# Antibody binding to a GspE N-terminal domain

The target is a type II secretion system protein GspE N-terminal domain-containing protein from Myxococcia.

Target sequence: MNEQQKQELMNWLPEEMRSEEILEQKAEAVGFSLQEYYEILWHAFLESYINEERLLRGADEQALALVPLSLSQRFGILPIDYVEERKFLVIAALHRPTHEEDEFMRTLYKHIPVHDIKLFWARPEAFAKAQALNYQQDI

Starting antibody Fv, numbered sequentially along each chain: VH: EVQLVESGGGLVQPGGSLRLSCAASGFTISDEYMSWVRQAPGKGLEWVASINPYNGNTDYADSVKGRFTISADTSKNTAYLQMNSLRAEDTAVYYCAREEIVTFTADLWGQGTLVTVSS VL: DIQMTQSPSSLSASVGDRVTITCRASQDIRKYLAWYQQKPGKAPKLLIYSASSLQSGVPSRFSGSGSGTDFTLTISSLQPEDFATYYCQQSLEYPLTFGQGTKVEIK

Predicted complex (target, then binder):
Amino acid sequence: MNEQQKQELMNWLPEEMRSEEILEQKAEAVGFSLQEYYEILWHAFLESYINEERLLRGADEQALALVPLSLSQRFGILPIDYVEERKFLVIAALHRPTHEEDEFMRTLYKHIPVHDIKLFWARPEAFAKAQALNYQQDI
Amino acid sequence: EVQLVESGGGLVQPGGSLRLSCAASGFTISDEYMSWVRQAPGKGLEWVASINPYNGNTDYADSVKGRFTISADTSKNTAYLQMNSLRAEDTAVYYCAREEIVTFTADLWGQGTLVTVSS
Amino acid sequence: DIQMTQSPSSLSASVGDRVTITCRASQDIRKYLAWYQQKPGKAPKLLIYSASSLQSGVPSRFSGSGSGTDFTLTISSLQPEDFATYYCQQSLEYPLTFGQGTKVEIK
């Protein structure tokens, strides 16, 4: 990993983990080198974001029906996929700090009538393009 | 290391109870589904129950509904199966499995714990 | 409930043979089909997910195909370590259901 990637990872991590010293201690505790631990965390970081080609492909019609434009704008979310048999919804959301995620998810469950939600983060520029595409609006 | 370790199996009389535990390491259980799958001696695989530890939602096979309870304690990174009113047909090896939340498939299994229900 | 029917229930084959196991769902399960391998005394191991995707660490001689109701697991060149029982499973809806299994024996 280069220094730009390490800085981006540090911004994503919980505040109590934003120190190379702490990460080295955690890596040692599980038998990894610091470099191996950075690669594990970097991979997890990348997987937390939606693939932008998938995002720009647009939502399935069933998923779109569950999240009208008003909810999309209010909560900064986009529907992606819906598996009706499991009442399972995949969404993309504008990034929030990790410590706010649980309260955000509880709020979403109050407004979206589904059993399970899988959330991926989306970068603001890709989100704006996808929102316009899904709801046929100018950016 | 990523693994699941079951415990709590044993010999019990019909009508009895057992509690199985599934301790997870190397991943956080609230990120996935956790399930129990059983296999009677010489028989095939039978799904028993699943839980989403993040929100507590559960599902059960009809053969165990009302008698078994799946649960999770995210602070201990552990799933449980409380088995009540046990019957001879519940005799099986009980596997704990992690179901990857996007694919819905069991990509990690424990080695199983034997439950024998016999008088 | 979705019933999963495997064929054959058992087979014997020689090392190097191409082996085909089929699985039929009682209703459309789209791509939500997995294949597992189980050796005696061991837990099942995931081979194929989403009908045709190879799980990490699984040899490339294993492949899956199909969608909807008809699915196939293929072993292109059978090896001695492939002696096992194979299960298909639908993962689309609860109750999750497995096929009855196919026992593969090496001649």

Every structure and effect described here is computed by a model rather than measured.

## The loops around target H115, D116 and R86

The first variant, heavy-chain N57K/E99T with light-chain R30K/S91D, is predicted to be strongly deleterious. In the starting design, our reference, heavy-chain N57 hydrogen-bonds to the backbone of target H115. Light-chain R30 forms a salt bridge with target E85, and light-chain S91 bonds through its backbone to target R86. The variant has no reliable pose, so the cause is unclear.

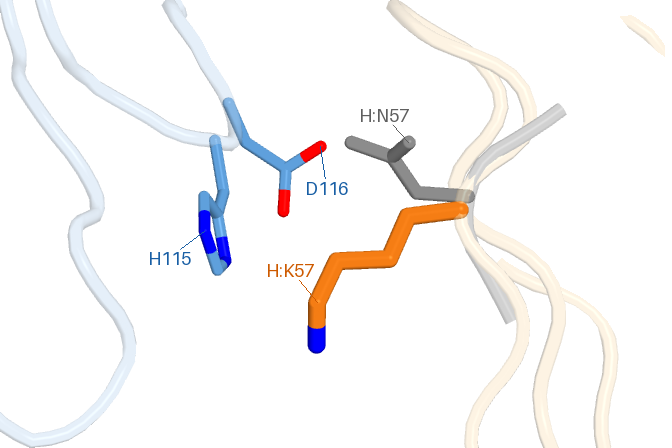
Heavy-chain N57K overlaid on the reference pose near target H115 and D116, with the old side chain gray, the new one orange and target residues blue. Here and below, any dashes link polar atoms that lie close in one sampled model; only those that persist from model to model count as bonds in the text.

Heavy-chain N55S/N57D/V102I with light-chain L96F is also much less likely to bind, by the model. No credible complex emerges. In CDR-H2, N55 normally hydrogen-bonds to target Y109, D116 and the H115 backbone. Serine may be too short for this, and aspartate at 57 brings negative charge toward target D116.

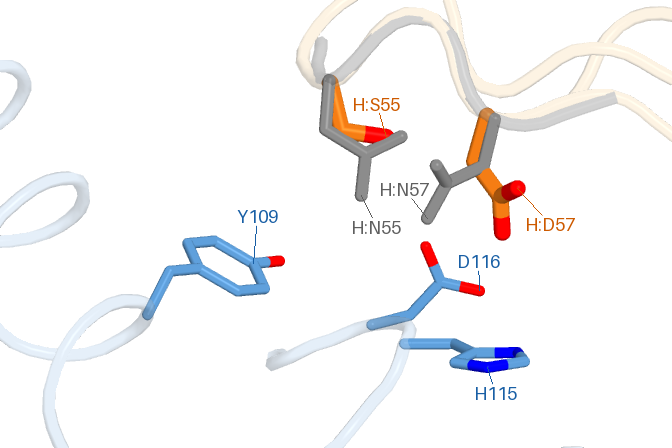
Heavy-chain N55S/N57D overlaid on the reference pose near target Y109, H115 and D116.

Combining heavy-chain E99S/V102L with light-chain Y32I is predicted to be highly deleterious. The original residues only graze the target: E99 at R86, V102 at K118 and F120, and Y32 at V83. Such faint contacts do not explain why the pose becomes uncertain.

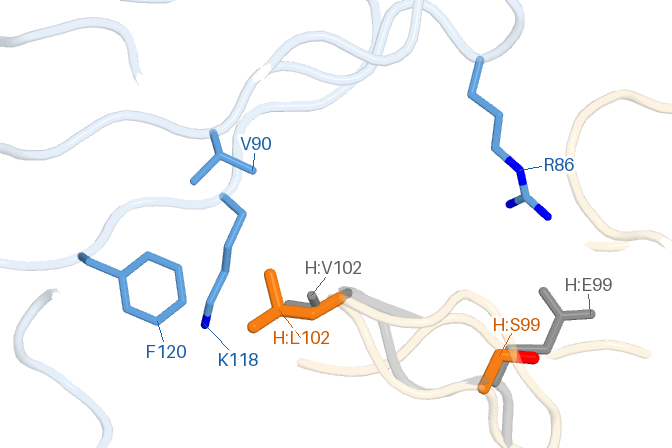
Heavy-chain E99S/V102L overlaid on the reference pose near target R86, V90, K118 and F120.

Heavy-chain N52D alone makes binding far less likely, by the model. This CDR-H2 asparagine hydrogen-bonds to target D116, and the variant cannot be placed with confidence. Aspartate has nearly the same shape, but it lacks the amide donor and probably repels the target carboxylate.

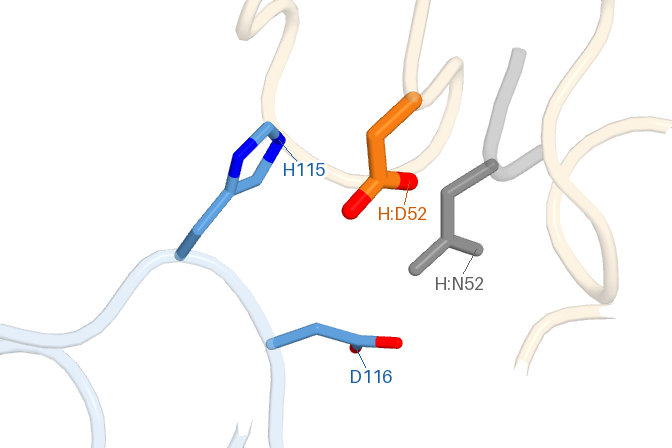
Heavy-chain N52D beside target H115 and D116.

Light-chain S91V, in CDR-L3, is predicted to be beneficial and becomes the reference. The hydrogen bond to target R86 survives, since it uses the antibody's backbone. Valine may steady the loop, but the contacts reveal no reason for the gain.

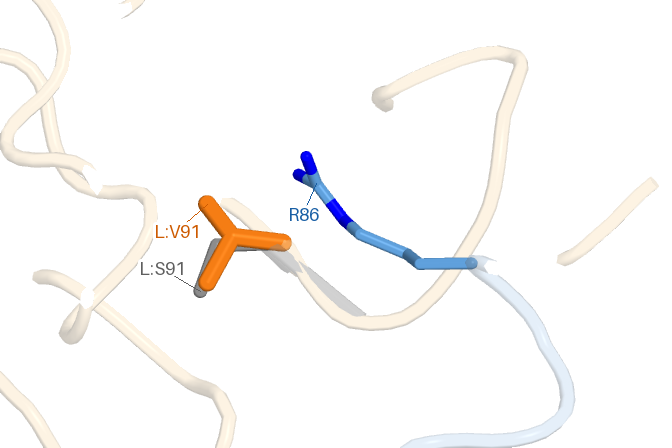
Light-chain S91V beside target R86.

For heavy-chain I101A with light-chain R30I/L92Q/L96M, the prediction is strongly deleterious. In the reference, I101 of CDR-H3 rests against target F88, while R30 and L92 engage target E85. With no trustworthy pose, we can only infer that losing hydrophobic bulk or the salt bridge contributes.

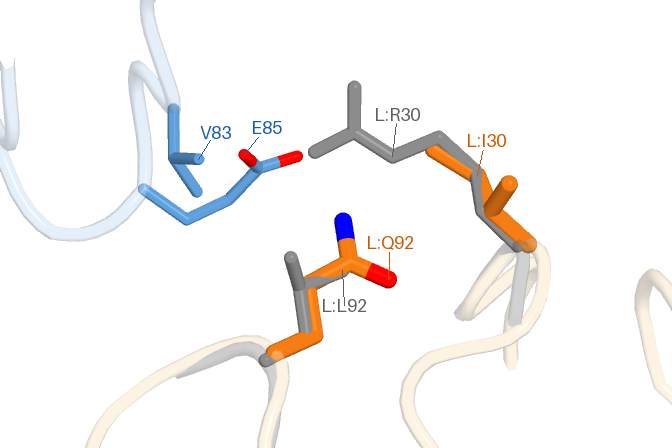
Light-chain R30I/L92Q overlaid on the reference pose near target V83 and E85.

## CDR-H2 and the helix spanning target D102 to Y109

Heavy-chain Y33I/Y54L/N57H with light-chain Y94R is predicted to be neutral, so the reference stands. The pose shifts. L54 gives up tyrosine's hydrogen bond to target D102 but lies along target D102, M105, R106 and Y109. H57 both bonds to and packs against target H115. However, I33 loses tyrosine's bond to target D116, and R94 puts a positive charge near target R86. Gains and losses may cancel.

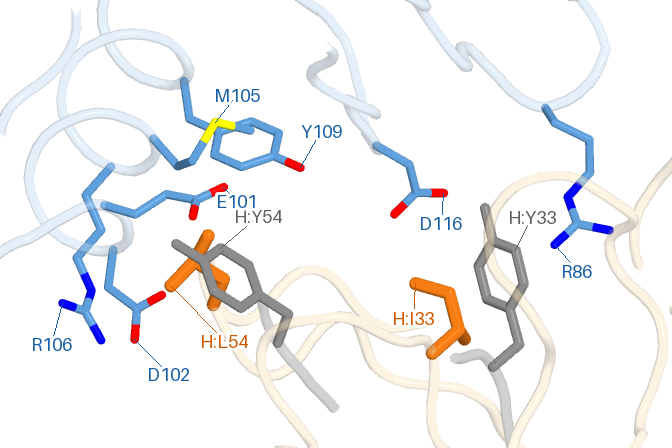
Heavy-chain Y33I/Y54L with target R86, E101, D102, M105, R106, Y109 and D116.

Heavy-chain Y54L/N57H/I101K is more likely to bind, by the model, and all three replacements enter the reference. The pose again shifts, and L54 and H57 make the contacts just described. K101 still packs against target F88, while adding a salt bridge to target D116 and a hydrogen bond to the target I117 backbone.

Lysine's hydrocarbon stem and charged tip plausibly suit this mixed surface, though no variant isolates its effect. Elsewhere, heavy-chain Y33 and N55 lose their bonds to target D116. Heavy-chain S30 gains one to target D102, and heavy-chain D31 ends up near the acidic target residues E101 and D102.

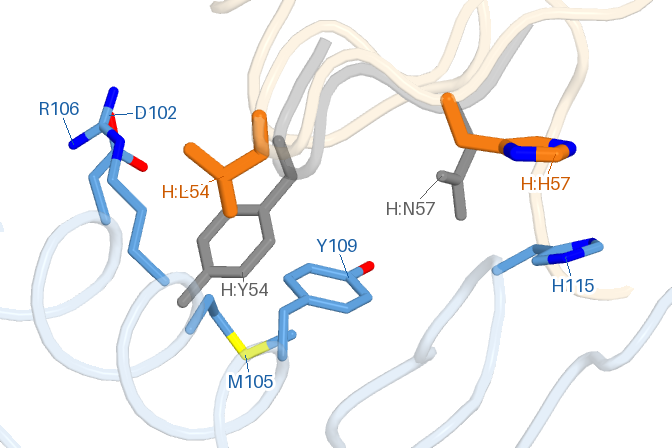
Heavy-chain Y54L/N57H near target D102, M105, R106, Y109 and H115, with the old binder overlaid on the new pose.

The predicted effect of heavy-chain N55V with light-chain Y94R/L96I is neutral, and none is kept. V55 retains packing against target Y109 but cannot form asparagine's bond to the target H115 backbone. R94 only brushes target R86, which tyrosine both bonded to and packed against, and position 96 stays peripheral. These lost contacts appear dispensable in this combination.

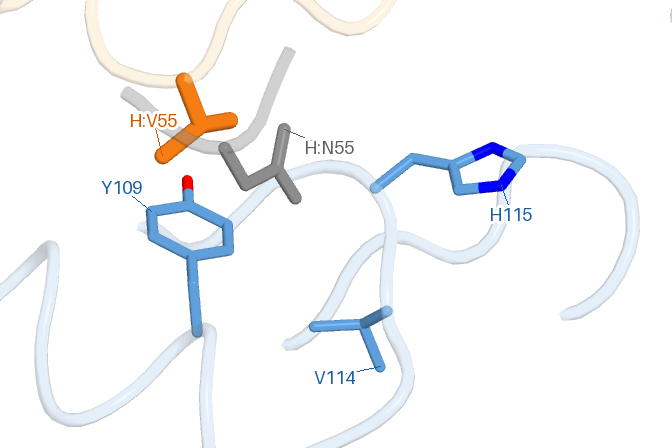
Heavy-chain N55V beside target Y109, V114 and H115.

## The light chain and CDR-H3 at target V83 to F88

On its own, light-chain Y32S is predicted to be severely deleterious. This CDR-L1 tyrosine makes only slight contact with target V83, yet without it the model finds no dependable pose. The ring may support neighbouring loops, a role that target contacts would not reveal.

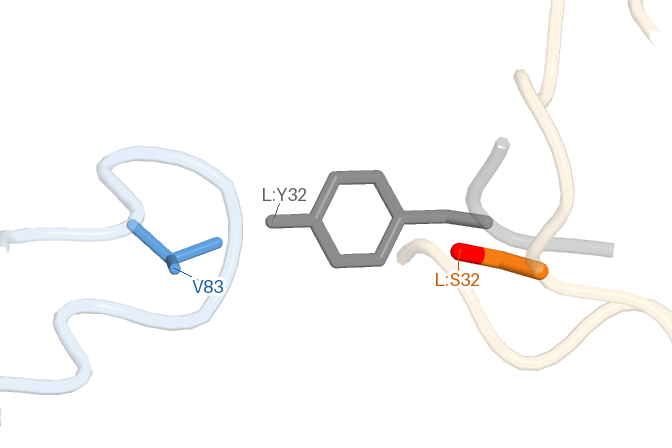
Light-chain Y32S beside target V83.

Binding is far less likely, by the model, with heavy-chain N52G/F104W and light-chain Y32R/Y94K. In the reference, N52 now bonds to target Y109 and the H115 backbone, and F104 nestles among target V83, R86 and F88. Glycine cannot make those side-chain bonds, and tryptophan may be too large. The pose is unresolved, and the loss of Y32 could also account for the result.

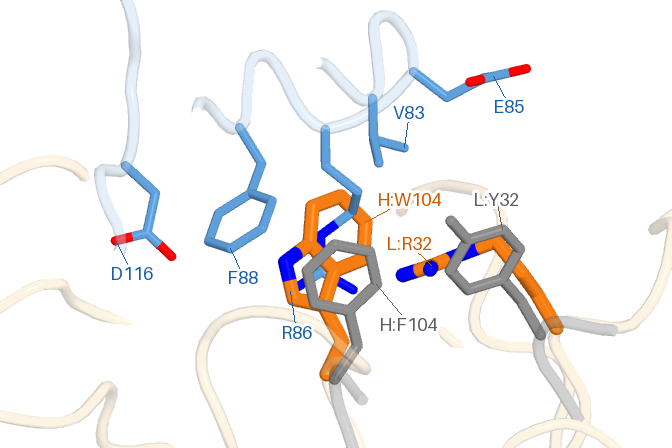
Heavy-chain F104W and light-chain Y32R overlaid on the reference pose near target V83, E85, R86, F88 and D116.

Heavy-chain S30G with light-chain R30N/Y32H/Y94L likewise has a large deleterious effect in the prediction. None of the new residues holds a consistent target contact. The bond to target D102, the salt bridge to E85 and the hold on R86 all disappear, and their separate costs are unknown.

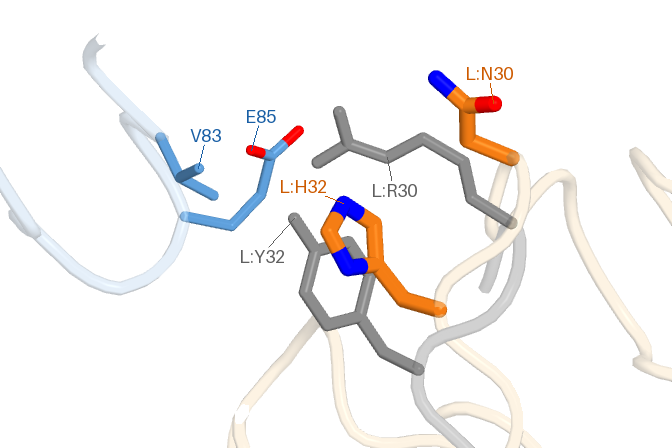
Light-chain R30N/Y32H near target V83 and E85.

## Around target Y109 and the V114 loop

Heavy-chain D31N/Y33I/N55Q with light-chain E93Y is predicted to be beneficial, and the whole set joins the reference. N31 in CDR-H1 removes a negative charge near target E101 and D102, and bonds to target Y109 and the I117 backbone. The longer Q55 packs against target Y109 and H115, and its bond moves from the H115 backbone to that of V114.

I33 preserves packing on target D116, while Y93 lies against target E85, which glutamate scarcely reached. Heavy-chain K101 loses its bond to target I117 but keeps its salt bridge. Relief of charge repulsion is a plausible contributor, though credit belongs to the set.

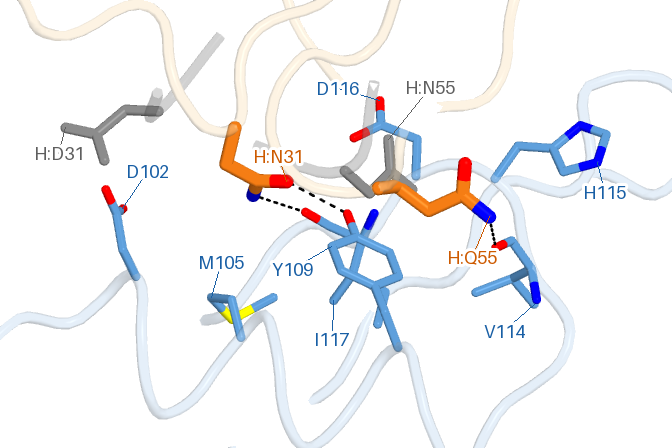
Heavy-chain D31N/N55Q with target D102, M105, Y109, V114, H115, D116 and I117.

Heavy-chain Q55I with light-chain R30L/Y32I is much less likely to bind, by the model, and is not adopted. No convincing pose remains. The new side chains cannot supply the bond to target V114 or the salt bridge to E85, and the Y32 ring, now packed against target V83, is gone. Since valine at heavy-chain 55 is tolerated in an earlier variant, the light-chain replacements are the stronger suspects.

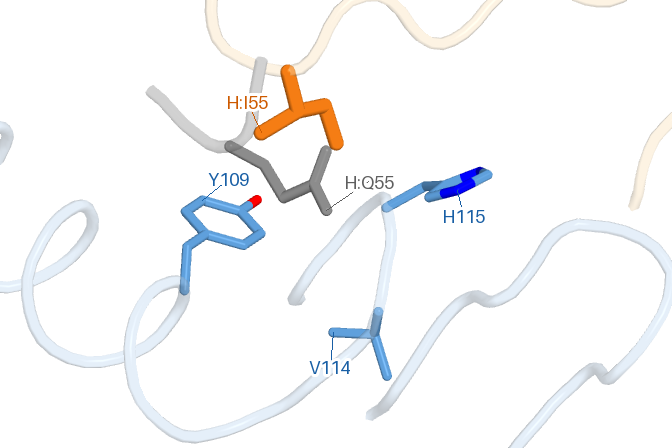
Heavy-chain Q55I overlaid on the reference pose near target Y109, V114 and H115.

## The interface as a whole

The best design carries heavy-chain D31N/Y33I/Y54L/N55Q/N57H/I101K and light-chain S91V/E93Y. It has a confidently modelled interface and is far more likely to bind than the start, by the model.

Its sequence is: VH: EVQLVESGGGLVQPGGSLRLSCAASGFTISNEIMSWVRQAPGKGLEWVASINPLQGHTDYADSVKGRFTISADTSKNTAYLQMNSLRAEDTAVYYCAREEKVTFTADLWGQGTLVTVSS VL: DIQMTQSPSSLSASVGDRVTITCRASQDIRKYLAWYQQKPGKAPKLLIYSASSLQSGVPSRFSGSGSGTDFTLTISSLQPEDFATYYCQQVLYYPLTFGQGTKVEIK

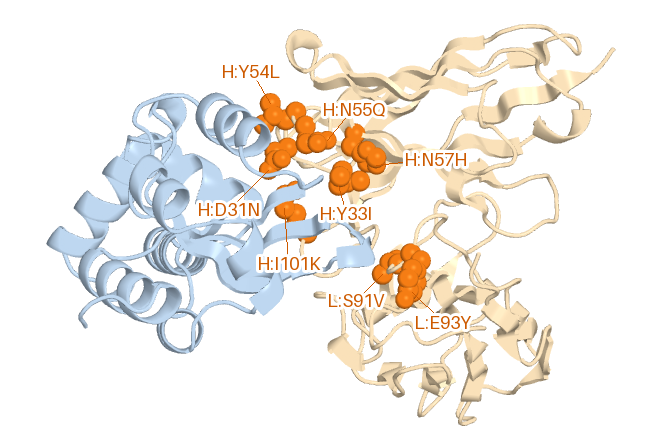
The final complex, with the target pale blue, the binder pale orange and side chains that differ from the start as orange spheres.

Around target Y109 and V114 to I117, the predictions favor neutral hydrogen-bonding groups: heavy-chain N31, N52, Q55 and H57. Heavy-chain K101 complements target D116, and L54 covers target M105. These preferences come from combinations, except that N52 is directly favored over aspartate.

At target V83 to F88, the predictions favor valine over serine at light-chain 91. They also support keeping heavy-chain F104 against the hydrophobic residues, light-chain R30 opposite E85 and light-chain Y32 beside V83. Light-chain Y94 contacts target R86 but seems more negotiable.

Above all, the predictions argue against an acid at heavy-chain 52 and against losing light-chain Y32. Every variant that replaces light-chain R30 also fares much worse, although that replacement is never tested alone.